# An antibody Fv against pyridoxamine 5'-phosphate oxidase

The surface this antibody Fv covers on pyridoxamine 5'-phosphate oxidase from Actinomycetota spans several strands, short helical stretches, a glycine-rich loop and a loop of prolines and acidic residues. Every structure and binding effect described here is computed, not measured.

Target sequence: MSIPVSVVDVPTRLEEYGTAAFLVTVSPDGTPKVVHVAVVWEAGAATFRCAPGSGTLRNLGGVTRATDGPDATAGSGAGLGPATLIFPGPDVDTHSWLVDTTGQVHPDDPELALLAYESGVLHRPASGEQVHC

Starting binder: VH: DVQLQESGPSLVKPSQTLSLTCSVTGDSSKLLFWSWIRKFPGNRLEYMGYVDKTGSTYYNPSLKSRISITRDTSKNQYYLDLNSVTTEDTATYYCANLNTPYWGQGTLVTVSA VL: DIVLTQSPATLSVTPGNSVSLSCRASQSVDEFLHWYQQKSHESPRLLIKFASDRLSGIPSRFSGSGSGTDFTLSINSVETEDFGMYFCQQFRSSPSTFGGGTKLEIK

Numbering is sequential along each chain. Binder residues are marked VH or VL, and all others belong to the target. Each mutant is built on and compared with the current lead, initially the starting design.

## The CDR loops across the site

Q: VH N99 grazes the target near V105, VL E31 pairs with R58, VL F50 rests against R58 and V105, and VL R54 shares a backbone hydrogen bond with T64. Would VH N99→Y with VL E31→N, F50→Y and R54→L likely compromise the binder's hold?

A: Yes, the predicted hold is far weaker, and the lead stays. No reliable pose emerges. Crowding by tyrosine or a lost charge pair might contribute, but neither is isolated.

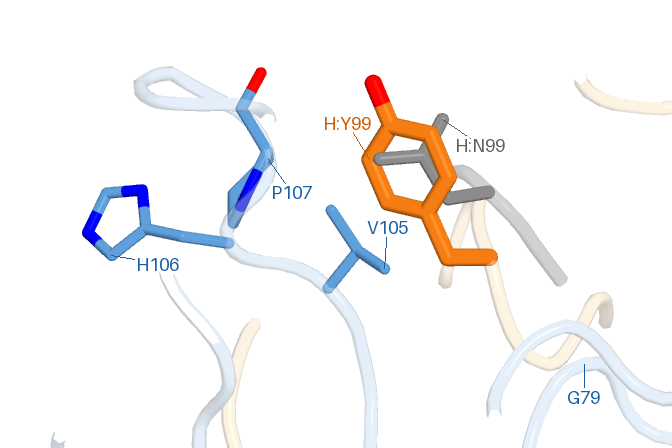
VH N99→Y, overlaid on the earlier pose near target G79, V105, H106 and P107, with the old side chain gray, the new one orange and target residues blue. The close-ups each come from a single predicted structure, whose polar contacts are dashed; the description keeps to bonds found in a majority of the models.

Q: VL F32 lies against target P110 and E111, and VL S94 brushes D108. Does combining VL F32→M and S94→A with VL F50→Y and R54→S, at the R58 and T64 contacts, improve binding, or is it a liability?

A: It is a large predicted liability and is dropped. Its placement is uncertain. VL F50→Y appears in both mutants so far, which makes the added hydroxyl a suspect without proving anything.

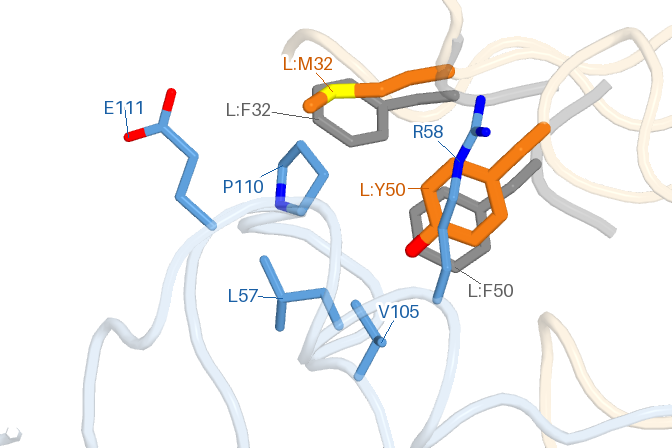
VL F50→Y and F32→M near target L57, R58, V105, P110 and E111.

Q: VH K30 touches target T102 and pairs with E118, VH L32 meets T47, Q104 and L114, VH T100 lies along A78 to L80, and VL S56 skims the loop around T64. Is binding impaired by VH K30→L, L32→I and T100→D with VL S56→T?

A: Yes, predicted binding is impaired, so the lead stands. There is no dependable pose, though aspartate may be poorly suited to the nonpolar surroundings of A78 and L80.

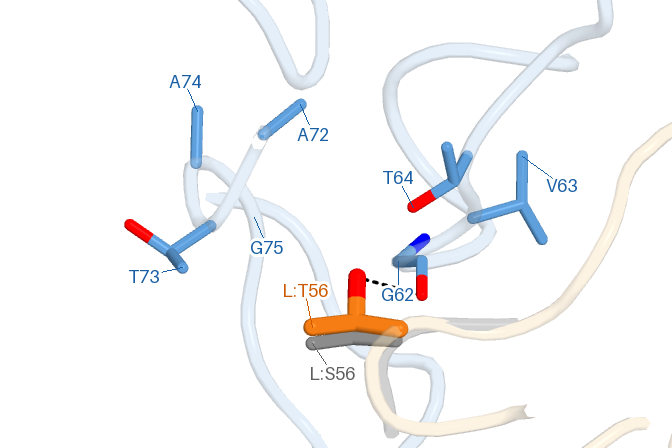
VL S56→T near target G62 to T64 and A72 to G75.

## CDR-L2 and the VH loops

Q: VL D53 forms a salt bridge with target R58 and touches V63. What is your estimate: does VL D53→L improve, impair or maintain binding?

A: It likely impairs binding and is not kept. The pose is unresolved, but this single mutation suggests that R58 prefers a polar neighbour, since leucine's side chain offers neither charge nor hydrogen bonds.

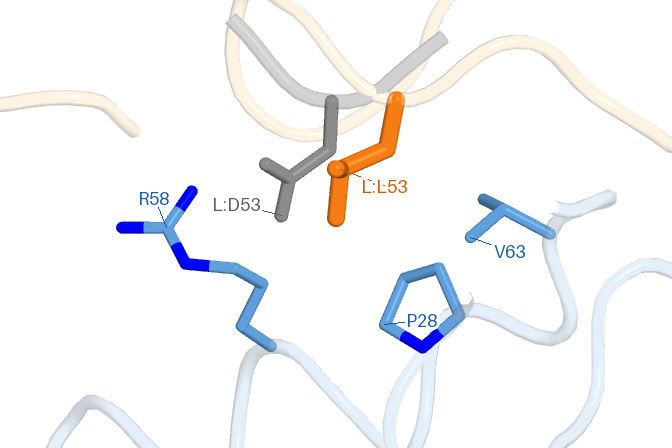
VL D53→L near target P28, R58 and V63.

Q: VH Y50 leans on target P107, and VH Y58 on D108. Is VH Y50→D with Y58→D likely to strengthen binding?

A: No, it is predicted to weaken binding greatly, and the lead is unchanged. No trustworthy pose results. Plausibly, the aspartates give up ring contacts while repelling the acidic D108.

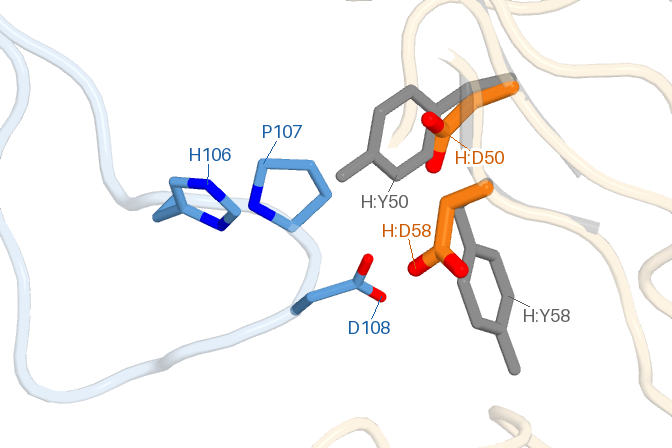
VH Y50→D and Y58→D, overlaid on the earlier pose near target H106, P107 and D108.

Q: VH T54 sits against target G44 and A45, while VH K30 meets T102 and E118. Could you say whether VH K30→T with T54→S is expected to keep, gain or lose binding?

A: It is expected to lose binding and is set aside. Both side chains shrink and may cover less surface, but without a clear pose the cause stays open.

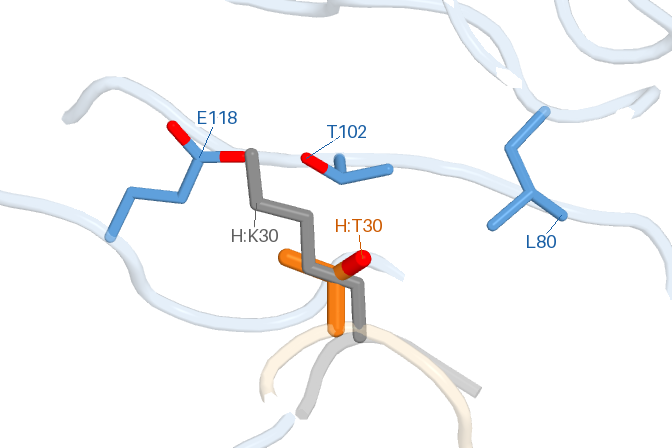
VH K30→T near target L80, T102 and E118.

Q: VH L31 touches target L80, VH F33 nestles against H106, P107 and L114, VH K53 meets A45, and VH Y102 meets A78. Would VH L31→V, F33→G, K53→R and Y102→H likely compromise the hold?

A: Yes, severely in the prediction, so none is kept. The binder cannot be placed reliably. Removing the VH F33 ring could leave a hydrophobic gap, although the other mutations may share the blame.

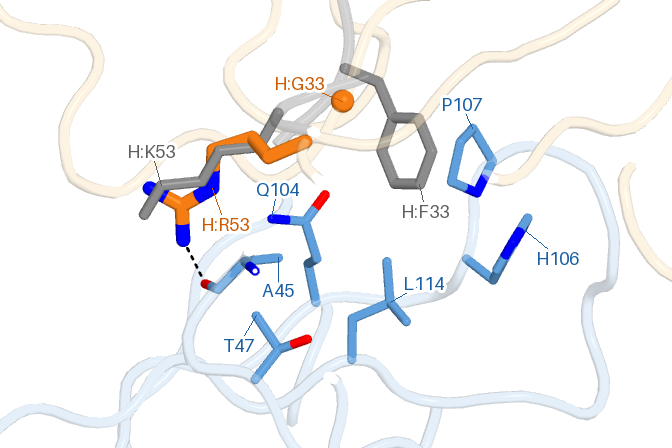
VH F33→G and K53→R near target A45, H106, P107 and L114.

Q: Return to VH K30, with its T102 contact and E118 salt bridge. Does VH K30→F alone improve binding, or is it a liability?

A: It improves predicted binding and becomes the current lead. Phenylalanine keeps the T102 contact without the salt bridge. Elsewhere, VL K49 gains a hydrogen bond to the R58 backbone, and VH P101 leaves A78. A broad ring may suit this strand surface better than a flexible charge. The earlier leucine and threonine came with other mutations, so they are not clean comparisons.

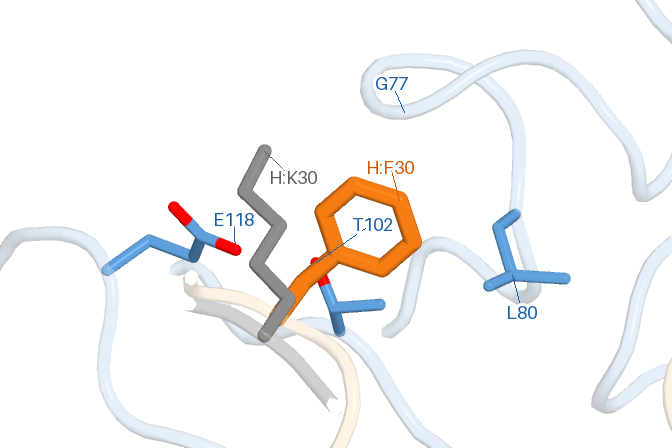
VH K30→F near target G77, L80, T102 and E118.

Q: In this lead, VL D53 still pairs with target R58. Is binding impaired by VL D53→Q?

A: Yes, modelled binding is impaired, and the lead holds. Glutamine touches R58 and hydrogen-bonds to its backbone, but the pose shifts and VL F50 loses its backbone hydrogen bond to R58. In this setting, the new contacts apparently do not repay that loss and the missing salt bridge.

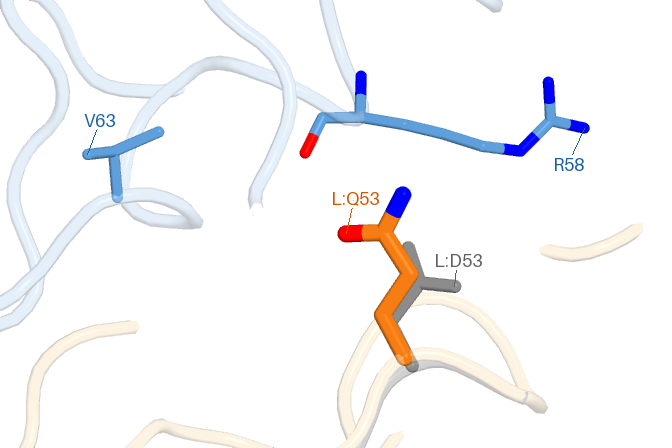
VL D53→Q near target R58 and V63.

## The acidic loop and the VL framework

Q: VH Y50 now touches target P107 and D108 and hydrogen-bonds to D108, which VH Y58 also contacts. Would you estimate that VH Y50→F with Y58→R improves, impairs or maintains binding?

A: It likely maintains binding, and the lead is not replaced. Phenylalanine keeps the ring contacts but lacks the hydroxyl for the hydrogen bond, while arginine adds a salt bridge to D108. The gain and loss may cancel.

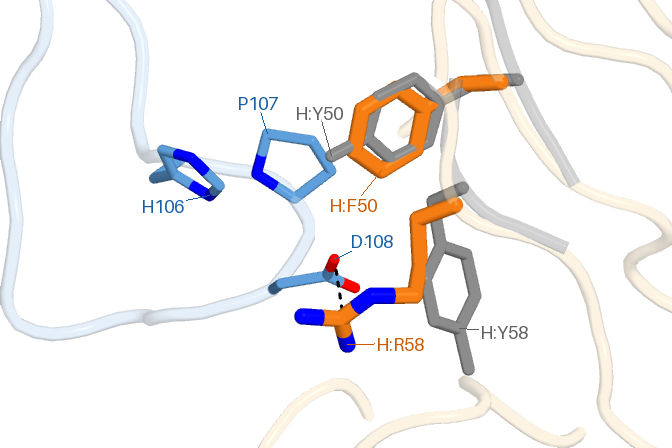
VH Y50→F and Y58→R near target H106, P107 and D108.

Q: VL R92 forms a salt bridge with target E111. Is VL R92→F likely to strengthen binding?

A: No, computed binding is far weaker, so arginine stays. No pose is dependable, but as the only mutation, it points to the E111 charge pair as an anchor that a ring cannot replace.

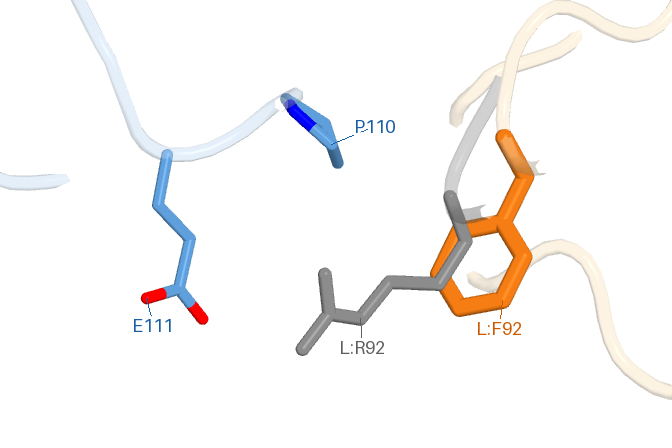
VL R92→F near target P110 and E111.

Q: VH Y58 rests on target D108, and framework residue VL K49 hydrogen-bonds to the backbones of R58 and L60. May I ask whether VH Y58→K with VL K49→R is expected to keep, gain or lose binding?

A: It is expected to gain binding and becomes the current lead. Lysine adds a salt bridge to D108, while arginine keeps the backbone bonds and reaches G61 and A78. The pose shifts, bringing VH P101 against A78 and VH Y102 against L80, as VL S94 loses a hydrogen bond to D108. Charge matching and arginine's longer reach may both help, but their effects are not separated.

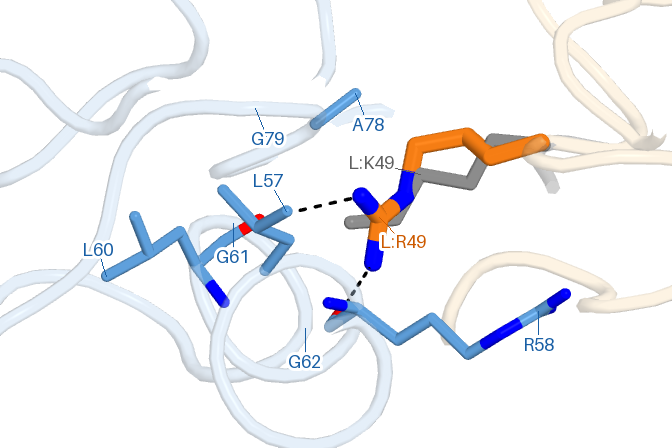
VL K49→R near target R58, L60, G61 and A78.

## CDR-H1 and the CDR3 loops

Q: VH L32 sits among target T47, Q104, L114 and A116, and VL F91 covers P110. Would VH L32→Y with VL F91→M likely compromise the hold?

A: Yes, the hold is predicted to loosen, and the lead remains. Tyrosine hydrogen-bonds to E42 and R49 and touches A45, T47 and L114, but leaves Q104 and A116. Methionine meets P107 instead of P110, and contacts elsewhere come and go. The new polar bonds may not compensate for the altered hydrophobic fit.

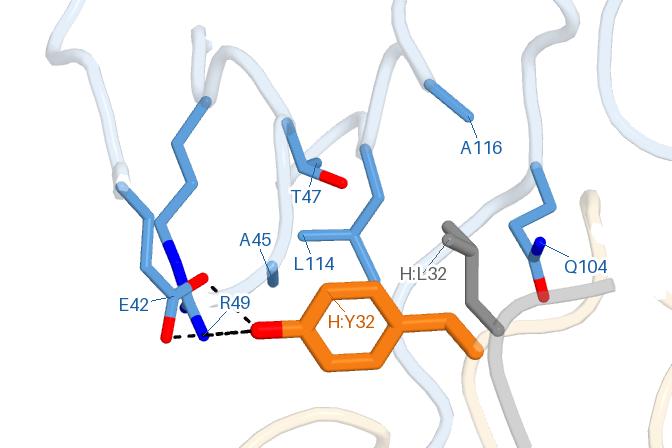
VH L32→Y near target E42, T47, R49, Q104 and L114.

Q: VH K58 pairs with target D108, VH P101 touches G75 and A78, VL R49 bonds to the R58 and L60 backbones, and VL R92 pairs with E111. Does VH K58→Y and P101→L with VL R49→K and R92→K improve binding, or is it a liability?

A: It is a major predicted liability and is discarded. The pose moves, tyrosine touches D108 without a salt bridge, and leucine meets V63. Both new lysines only graze the target. Undoing the previous gains probably costs something, and lysine may lack the reach and hydrogen-bonding geometry of arginine despite sharing its charge.

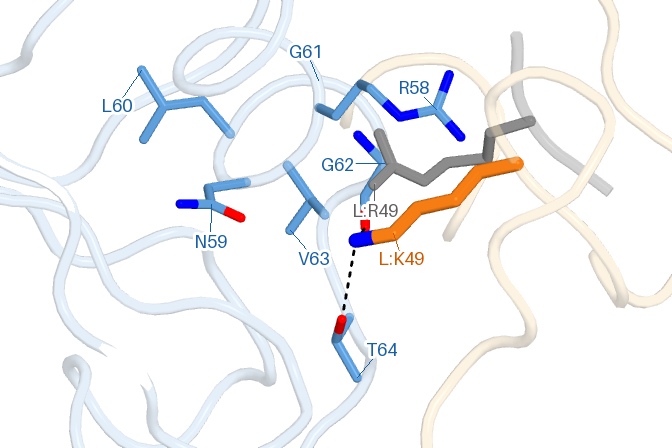
VL R49→K near target R58 to T64.

Q: VH L98 has no consistent target contact, VH P101 touches G75 and A78, VH Y102 meets L80, and VL D53 pairs with R58. Is binding impaired by VH L98→I, P101→L and Y102→T with VL D53→Q?

A: Not at all; predicted binding is enhanced, and this mutant becomes the current lead. Isoleucine reaches P107, leucine and threonine only brush the glycine-rich loop, and glutamine touches R58 and bonds to its backbone. VH N99 gains a backbone hydrogen bond with G79 and contact with Q104, although VH L32 leaves A116 and VH D1 nears the like-charged D68.

VL D53→Q was unfavorable alone, and VH P101→L appeared in a much poorer mutant. A better-seated CDR-H3 may explain the gain, but no single mutation can claim it.

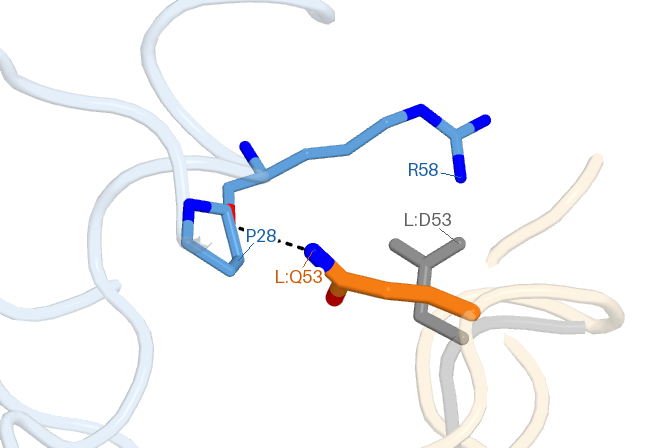
VL D53→Q near target P28 and R58.

## The whole interface

This last lead is the best design overall, with a confidently modelled interface and far better predicted binding than the start. It carries VH K30→F, Y58→K, L98→I, P101→L and Y102→T, plus VL K49→R and D53→Q.

Final binder: VH: DVQLQESGPSLVKPSQTLSLTCSVTGDSSFLLFWSWIRKFPGNRLEYMGYVDKTGSTKYNPSLKSRISITRDTSKNQYYLDLNSVTTEDTATYYCANINTLTWGQGTLVTVSA VL: DIVLTQSPATLSVTPGNSVSLSCRASQSVDEFLHWYQQKSHESPRLLIRFASQRLSGIPSRFSGSGSGTDFTLSINSVETEDFGMYFCQQFRSSPSTFGGGTKLEIK

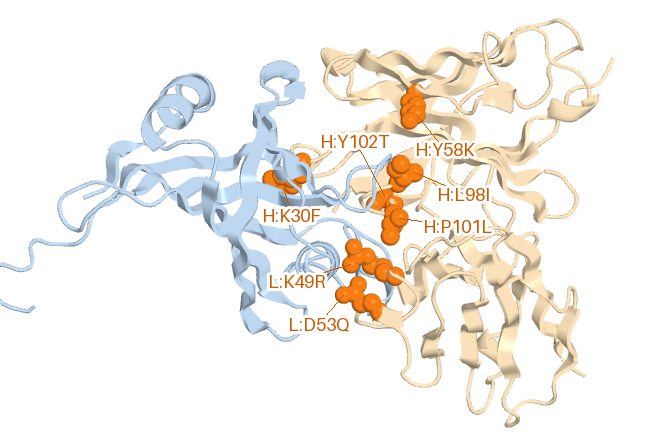
The final complex, with the target pale blue, the binder pale orange and side chains that differ from the start as orange spheres.

What does this target want? At its acidic loop, the predictions favor positive partners: most clearly VL R92 for E111, and also VH K58 for D108. Around P107, P110 and L114, they favor keeping the nonpolar or aromatic surfaces of VH L32, F33 and Y50 and VL F32 and F91. Beside T102, they prefer phenylalanine to lysine at VH 30.

Near target R58, the favored design has arginine at VL 49, phenylalanine at VL 50 and a polar residue at VL 53, while CDR-H3 lays its backbone along A78 and G79. The predictions argue against leucine at VL 53 and replacing VL R92. Less directly, from combined mutations, they discourage acids facing D108 and stripping rings from beside the prolines.